# A nanobody interface with a SprT-like family protein

Target, a SprT-like family protein from Nitrososphaerota (possibly a single domain): MKRELNDIFKAYIVQLIIDKKTEKAIESLSQFYEIRPPDIVVGTIKGKRRTVYAVYVHRESRIYCINSEIFYNPFIIMHEFYHHLRTTAGVHKGSEKHANMYARDFIDAYKTIINVGQKHEDA

Starting nanobody: QVQLQESGGGLVQPGGSLRLSCAASGFTVSKSIMYWVRQAPEKGLEWVSTIFPEVNKSYYKDSVKGRFTVSRDNAKNTLYLQMNSLKPEDAAQYYCAKVNLSPGGGEGNFGGGDYRGQGTQVTVSS

Predicted starting complex, target first:
């Protein structure tokens, strides 16, 4: 039960991004953590090669997304939000691995809400 | 101050129907993540249904899909759970709940400080 309740908020965040409400998702998540929300923009990412889809720039407290597809990609947005959270909430440990785990946790929560009855009934 | 009050429970025969109501004050239901949970004797809390604001989406535990419908009446600031084709397994105390997004809400994880009412009892006699 507790995991399902936690999954509801995470699923909401993912659903917002899927439905093209990424800024609302970021604001809601930042309110939960009691942190200042990062800016998020679509635009050219200075000094980055074409293989970089998104980046968090700490000095600007900003997430840059290369295009609209990335701007509405829940996994990528949660990955970059983790970098904002890590540096803003005083967490010292962080890597691309941790950012991926954070993002996957949100995606898995969304999938669980869609199929929660199947998992609980199998238990 | 956030308050939730469930009503509409009662005794029903298998196959019967009930409509639960959750009257809310201190916040706007249509702008909130609202959900129903239930607790049967000797069981933990079980998620039943969720309705999201903004995106017009509702989700259900698989065992109640097609039988239960969550909805809201924005003018009355009230959440509903229409329960059809009730089974003995549905007998439980039903709670309506609101996700708490306020600063300081929860204790460092999601869902930990959510608001809930006192519940309403659903009994299904076989």
């Amino acid at each position: 039960m507790k995991r399902e309740l936690n999954d509801i908020f995470k699923a909401y965040i993912v659903q917002l991004i899927i439905d093209k409400k990424t800024e609302k998702a970021i604001e809601s998540l930042s309110q939960f953590y009691e942190i200042r929300p990062p800016d998020i923009v679509v635009g050219t990412i200075k000094g980055k090669r074409r293989t970089v889809y998104a980046v968090y720039v700490h000095r600007e407290s900003r997430i840059y997304c290369i295009n609209s597809e990335i701007f509405y990609n829940p996994f990528i947005i949660m990955h970059e939000f983790y970098h904002h959270l890590r540096t803003t909430a005083g967490v010292h440990k962080g890597s691309e691995k941790h950012a991926n785990m954070y993002a996957r946790d949100f995606i898995d929560a969304y999938k669980t809400i869609i199929n929660v009855g199947q998992k609980h009934e199998d238990a | 101050q956030v308050q939730l009050q469930e009503s509409g429970g009662g005794l029903v025969q298998p196959g019967g129907s009930l409509r639960l109501s959750c009257a809310a004050s201190g916040f706007t239901v249509s702008k909130s993540i609202m959900y129903w949970v239930r607790q049967a004797p000797e069981k933990g809390l079980e998620w039943v249904s969720t309705i999201f604001p903004e995106v017009n989406k509702s989700y259900y535990k698989d065992s109640v899909k097609g039988r239960f419908t969550v909805s809201r009446d924005n003018a009355k600031n009230t959440l509903y759970l229409q329960m059809n084709s009730l089974k003995p397994e549905d007998a439980a105390q039903y709670y309506c709940a609101k996700v708490n997004l306020s600063p300081g809400g929860g204790e460092g994880n999601f869902g930990g400080g959510d608001y809930r009412g006192q519940g309403t009892q659903v009994t299904v006699s076989s």

The site was mostly helical. Binder CDR1 and CDR2 gathered around target Ile8, Tyr12 and Gln15, with CDR2 extending to target Asp19, Lys21 and Lys24. CDR3 covered target Phe9, Phe32 and Glu34, and the framework met the target's N-terminus.

All structures and binding outcomes here were computed, not measured. Each variant was made from the best design so far, called the reference. Numbering is sequential along each chain rather than by an antibody scheme, and residues belong to the binder unless marked as the target's.

## The CDR loops on the helical face

The first variant had threonine in place of Val55, phenylalanine in place of Val99 and glycine in place of Phe110. Val55 had rested on target Gln15, Leu16, Asp19 and Lys21, Val99 had grazed target Ile8, and Phe110 had nestled among target Phe9, Lys10, Leu29, Phe32, Tyr33 and Phe106. Predicted binding versus the reference was weaker. In a shifted pose, Phe99 reached target Phe9 and Phe32, but Thr55 only brushed target Asp19 and Gly110 made no lasting contact. The lost hydrophobic packing probably outweighed the gain.

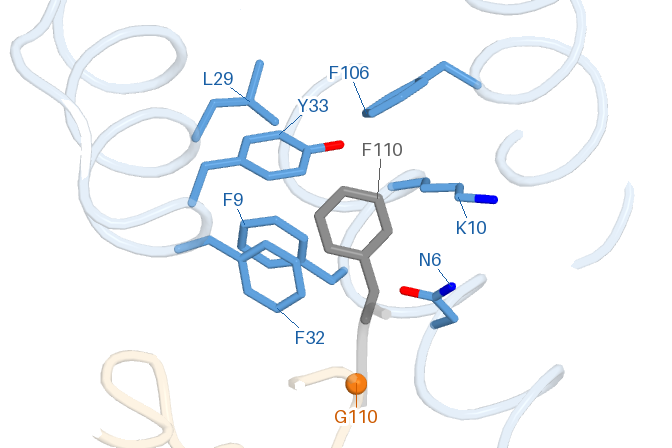
Glycine in place of Phe110, near target Phe9, Leu29 and Phe32, with the old side chain gray, the new residue orange and target residues blue. Throughout, dashed lines are the polar contacts of just the one model drawn; a bond that most other predictions lack is treated as absent in the text.

The next variant combined methionine in place of Phe52, asparagine in place of Leu101 and methionine in place of Asn109. Phe52 had lain against target Ala11, Tyr12 and Gln15, Leu101 against target Phe9, and Asn109 marginally against target Phe32. Set against the reference, this variant was predicted to be a far weaker binder. It could not be placed reliably, possibly because two hydrophobic contacts had been disturbed at once.

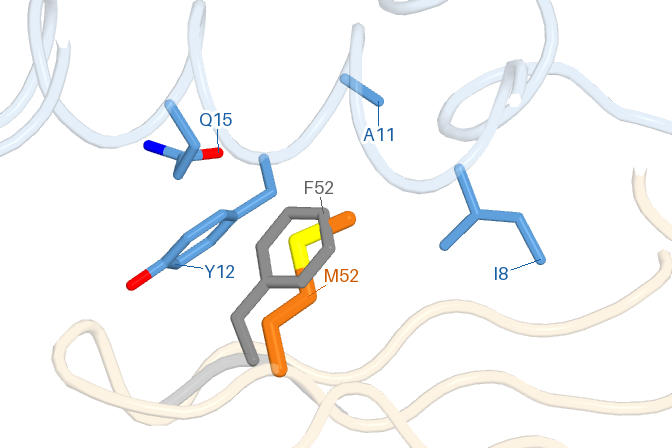
Methionine in place of Phe52, with target Ala11, Tyr12 and Gln15.

Within CDR3, glutamine was put in place of Gly104, phenylalanine in place of Gly105 and tyrosine in place of Gly111. The Gly104 backbone had hydrogen-bonded to target Glu34, which Gly105 had skimmed, while Gly111 had no regular partner. Modelled target engagement was reduced relative to the reference. The binder moved, bringing Phe105 to target Ala89, Val91 and His92, and Tyr111 to target Lys2, Leu5 and Asn6. These additions apparently did not repay the loss of the bond to target Glu34 and of Tyr35's packing on target Ile8.

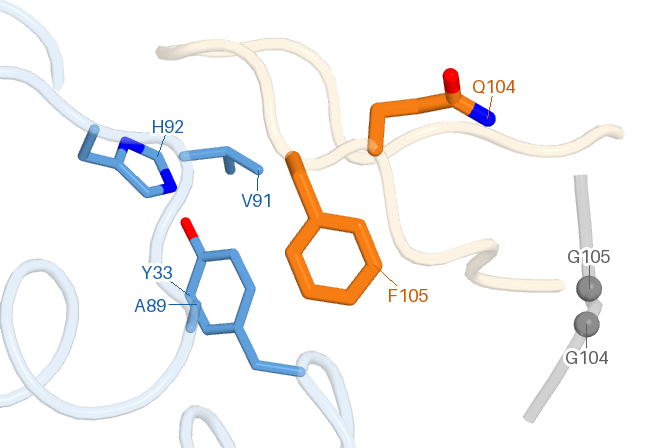
Phenylalanine in place of Gly105 and glutamine in place of Gly104, near target Tyr33, Val91 and His92, with the old binder laid onto the new pose.

Another variant carried tyrosine in place of Ile33, glutamine in place of Pro103 and tyrosine in place of Gly112. Ile33 had touched target Tyr12 and Pro103 target Glu34, whereas Gly112 had no consistent contact. Computed binding versus the reference was far weaker. No dependable pose emerged, so contacts could not show which swap was responsible.

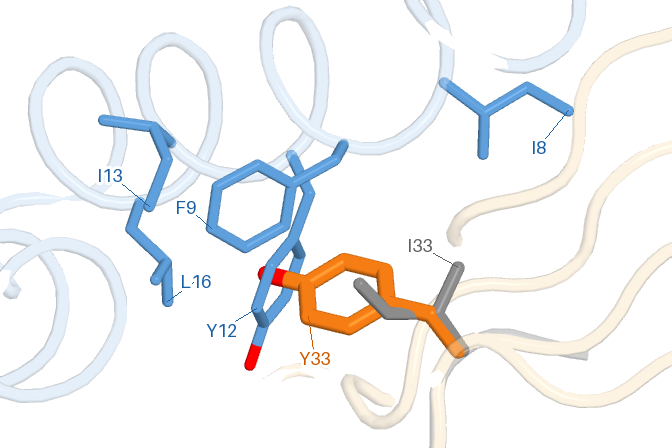
Tyrosine in place of Ile33, laid onto the reference pose near target Ile8, Phe9 and Tyr12.

## CDR2 and the middle of CDR3

Valine was tried in place of Tyr59, which had hydrogen-bonded to target Gln15 and leaned on target Ile114. This variant was predicted to bind about as well as the reference, which was retained. Val59 met target Ile113 and Ile114 in a shifted pose, while Tyr35, Phe52 and Val55 lost target Ile8, Gln15 and Lys21, respectively. Gains and losses seemed to cancel.

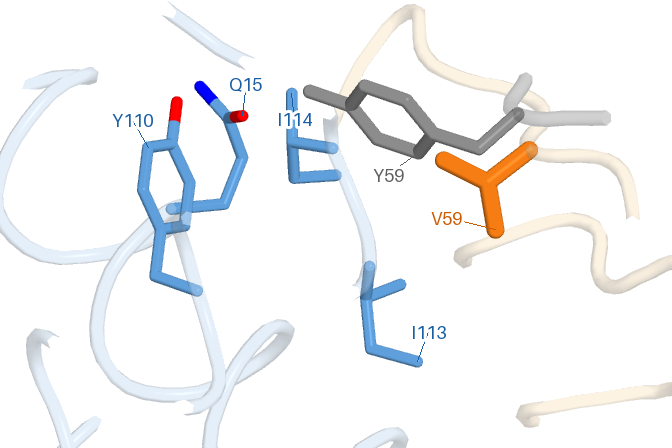
Valine in place of Tyr59, with target Gln15, Ile113 and Ile114.

Histidine was then put in place of Phe52, the ring lying against target Ala11, Tyr12 and Gln15. Predicted engagement fell sharply relative to the reference. The model gave no trustworthy pose, but this single swap suggested that the surface around target Tyr12 needed a nonpolar ring, for which a smaller, polar one was a poor substitute.

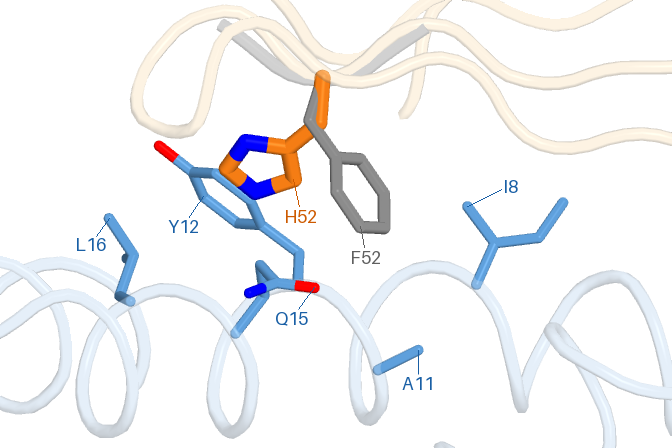
Histidine in place of Phe52, laid onto the reference pose near target Ala11, Tyr12 and Gln15.

In CDR3, serine went in place of Gly106, which had made no sustained contact with the target. Predicted binding versus the reference was stronger, and Ser106 was carried forward. The serine only grazed target Phe32, and Phe110 lost target Leu29, so the contacts did not explain the gain. Serine may have restricted the flexibility of this glycine-rich loop.

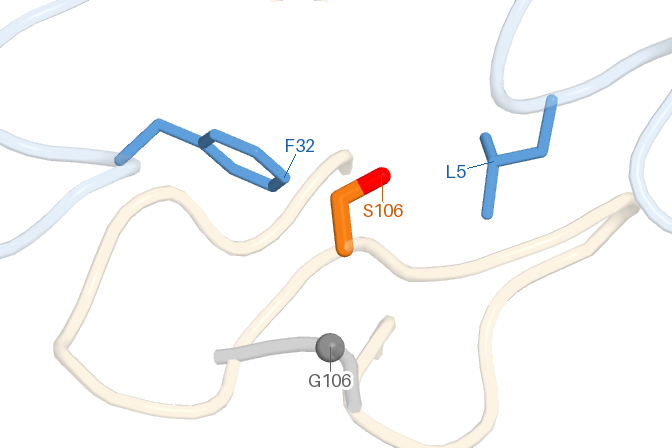
Serine in place of Gly106, with target Leu5 and Phe32.

The following variant had histidine in place of Val55, which had sat against target Gln15, Leu16, Asp19 and Lys21. Set against the new reference, it was a far weaker binder in the predictions. His55 found no stable partner and Lys57 left target Gln15, although Tyr59 reached target Gly117. Together with the earlier threonine variant, this suggested a preference for a compact, nonpolar side chain beside target Leu16.

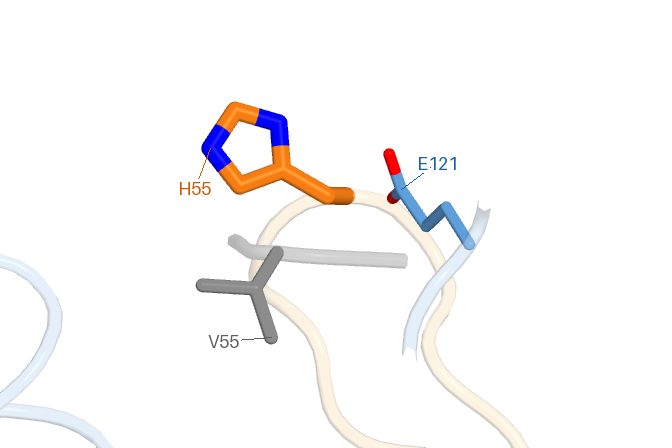
Histidine in place of Val55, with target Glu121 and the old binder laid onto the new pose.

## The CDR2 tip and the target's phenylalanine patch

Tryptophan in place of Glu54 was combined with phenylalanine in place of Val99 and proline in place of Phe110. In the current reference, Glu54 had only skimmed target Tyr12, Leu16, Lys21 and Lys24, Val99 had no regular contact, and Phe110 had merely brushed target Leu5. Computed engagement improved relative to the reference, and all three swaps were kept.

The pose shifted, with Trp54 against target Lys24, Phe99 against target Phe9, and Pro110 against target Asn6 and Phe32. Framework Val37 also reached target Met1. Firmer packing had probably replaced glancing contacts, although no swap could be credited alone. Phe99 had also appeared in the first variant, so its presence did not guarantee a gain.

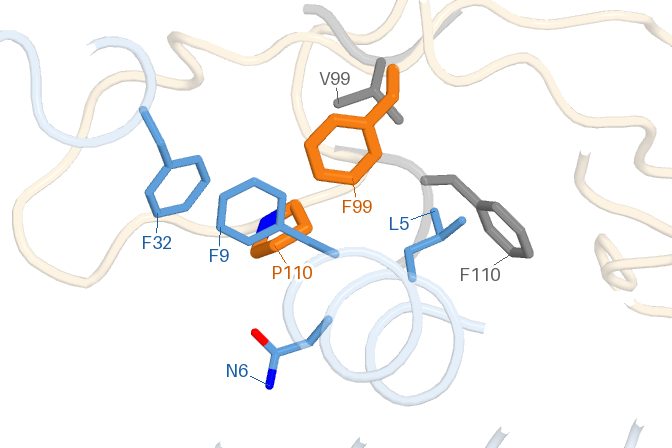
Proline in place of Phe110 and phenylalanine in place of Val99, near target Asn6, Phe9 and Phe32, with the old binder laid onto the new pose.

Next came tyrosine in place of Phe99, isoleucine in place of Leu101 and glutamate in place of Gly104. Phe99 and Leu101 had shared target Phe9, and Leu101 had also touched target Gln31 and formed a backbone-to-backbone hydrogen bond with target Phe32. Gly104 had lightly contacted target Glu34. Expected binding versus the reference was far weaker. Tyr99 and Ile101 still met target Phe9, but the backbone bond disappeared, as did the Ser102 bond to target Gln31 and Pro110's packing. Glu104 lay close to target Glu34, so repulsion between the carboxylates may have helped unseat the loop.

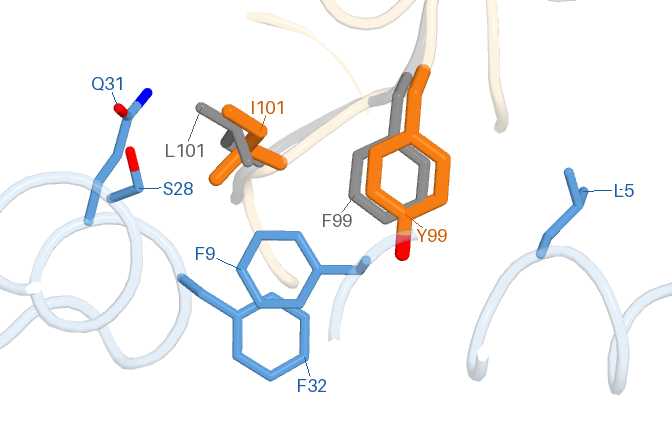
Isoleucine in place of Leu101 and tyrosine in place of Phe99, with target Leu5, Phe9, Gln31 and Phe32.

A further variant had aspartate in place of Trp54, proline in place of Ser102 and tyrosine in place of Gly108. Trp54 had rested on target Lys24, Ser102 had hydrogen-bonded to the backbone of target Gln31 and touched target Glu34, and Gly108 had grazed target Phe32. Compared with the reference, it was modelled as a far weaker binder. Asp54 formed hydrogen bonds to target Tyr12 and Lys21, Pro102 met target Phe32, and Tyr108 found no lasting partner. Proline could not replace the serine's hydrogen bond, and Leu101 again lost its backbone bond. Both losses plausibly contributed, as did removal of the tryptophan ring.

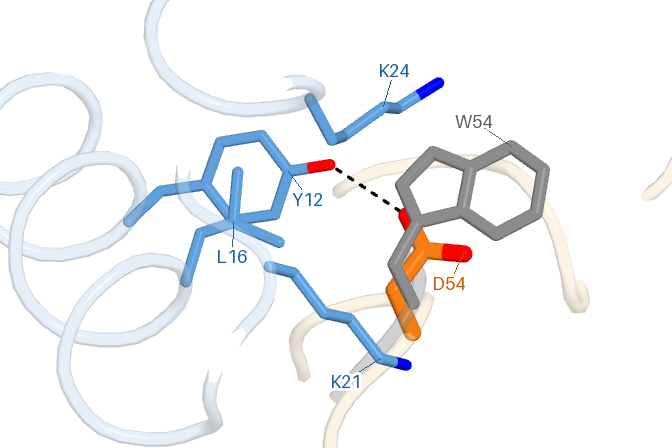
Aspartate in place of Trp54, with target Tyr12, Lys21 and Lys24.

Methionine alone was then put in place of Trp54, the neighbour of target Lys24. Predicted engagement was reduced relative to the reference. Met54 made a backbone hydrogen bond to target Lys21 but did not pack against target Lys24, and Ser102 lost its bond to target Gln31. A broad indole ring probably covered the lysine's long side chain better than flexible methionine could.

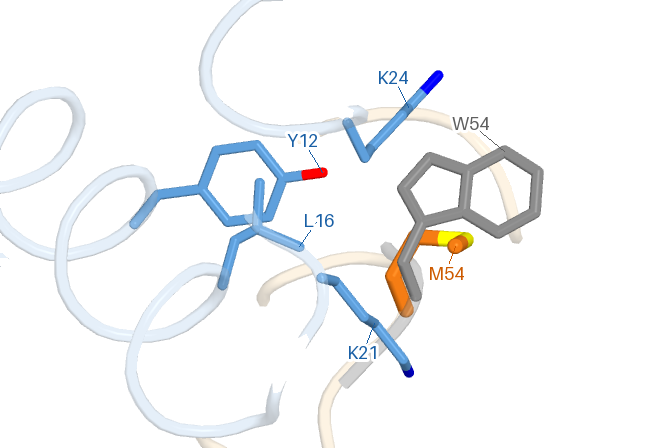
Methionine in place of Trp54, with target Leu16, Lys21 and Lys24.

## The loop bases and CDR1

Valine in place of Tyr59 was revisited on the current reference, where the tyrosine had hydrogen-bonded to target Gln15 and contacted target Ile113 and Ile114. Computed binding versus the reference was stronger, and Val59 was kept. The valine sat against target Ile113, while Trp54 gained target Lys21 and Phe99 gained target Phe32. Phe52 lost target Ala11, and Ser102 its bond to target Gln31. Since the same swap had earlier been neutral, the smaller residue may have helped by letting the aromatic rings added in the meantime settle closer.

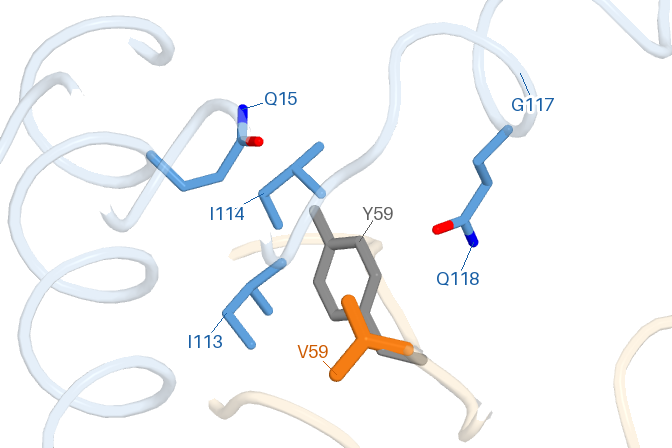
Valine in place of Tyr59, with target Gln15, Ile113, Ile114 and Gln118.

At the base of CDR3, phenylalanine went in place of Asp114, which had only just reached target Leu5. Set against the reference, the variant was predicted to bind far more weakly. No reliable pose was obtained, and so slight an original contact did not explain the drop. The aspartate may have supported the loop's own shape.

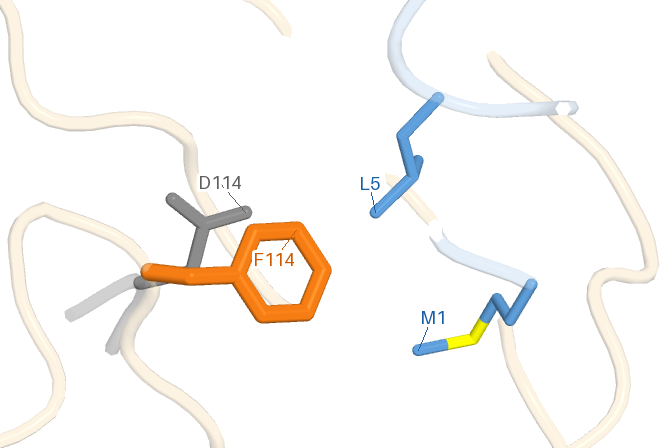
Phenylalanine in place of Asp114, laid onto the reference pose near target Met1 and Leu5.

Tyrosine in place of Ile33 was next combined with serine in place of Thr50 and methionine in place of Gly108. Ile33 had lain against target Tyr12 and Thr50 against target Ile8, while Gly108 had brushed target Phe32. Modelled engagement was greatly reduced relative to the reference. As with the earlier variant bearing tyrosine here, the pose was uncertain, which suggested crowding at position 33 without isolating it.

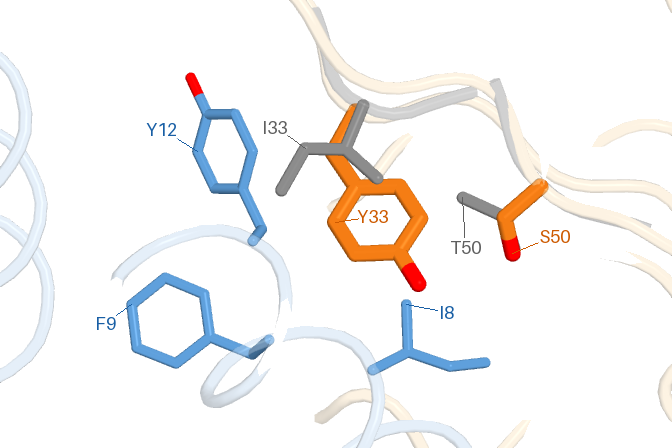
Tyrosine in place of Ile33 and serine in place of Thr50, laid onto the reference pose near target Ile8, Phe9 and Tyr12.

Tryptophan was introduced alone in place of Ile33, the partner of target Tyr12. Predicted binding versus the reference was far weaker. Trp33 contacted target Ile8 and Phe9 instead, and Leu101 lost its backbone bond to target Phe32. A bulky ring here probably disturbed the neighbouring CDR3, an interpretation compatible with both tyrosine variants.

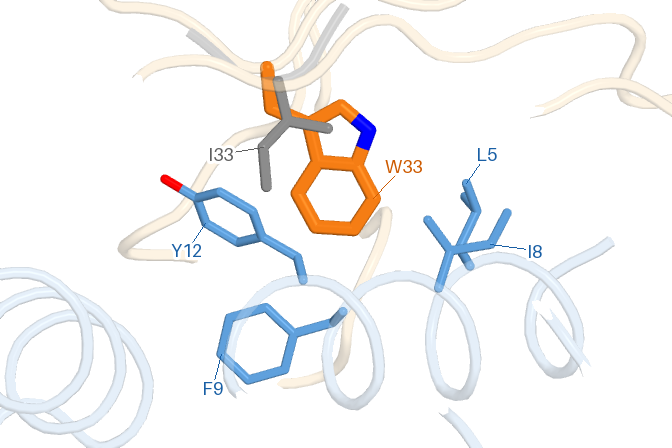
Tryptophan in place of Ile33, with target Ile8, Phe9 and Tyr12.

## The whole interface

The best design carried Trp54, Val59, Phe99, Ser106 and Pro110. Its interface was modelled with confidence, and its predicted binding was far stronger than that of the starting nanobody.

Final nanobody: QVQLQESGGGLVQPGGSLRLSCAASGFTVSKSIMYWVRQAPEKGLEWVSTIFPWVNKSVYKDSVKGRFTVSRDNAKNTLYLQMNSLKPEDAAQYYCAKFNLSPGGSEGNPGGGDYRGQGTQVTVSS

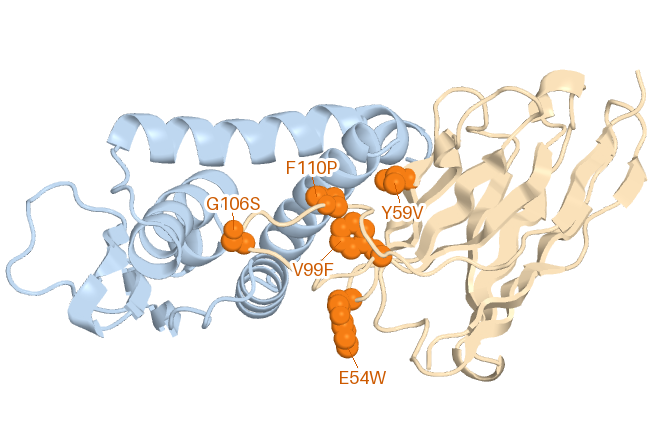
The final complex, with the target pale blue, the binder pale orange and the side chains that differ from the start as orange spheres.

The predictions favored closely fitted, largely nonpolar packing. Around target Ile8 and Tyr12, this meant isoleucine at binder position 33 and phenylalanine at 52. Further along CDR2, they favored tryptophan at 54 against target Lys21 and Lys24, and compact valine at 55 beside target Leu16. Valine at 59, against target Ile113, helped only once the other retained swaps were present.

In CDR3, the favored arrangement set Phe99, Leu101 and Pro110 around target Phe9 and Phe32, with serine at 106. The backbone hydrogen bond from Leu101 to target Phe32 appeared worth preserving, since every variant seen to lose it had far weaker predicted binding. The predictions argued against large aromatics at 33, histidine at 52 or 55, methionine at 54, phenylalanine at 114 and, less certainly, proline at 102 or a negative charge at 104 beside target Glu34.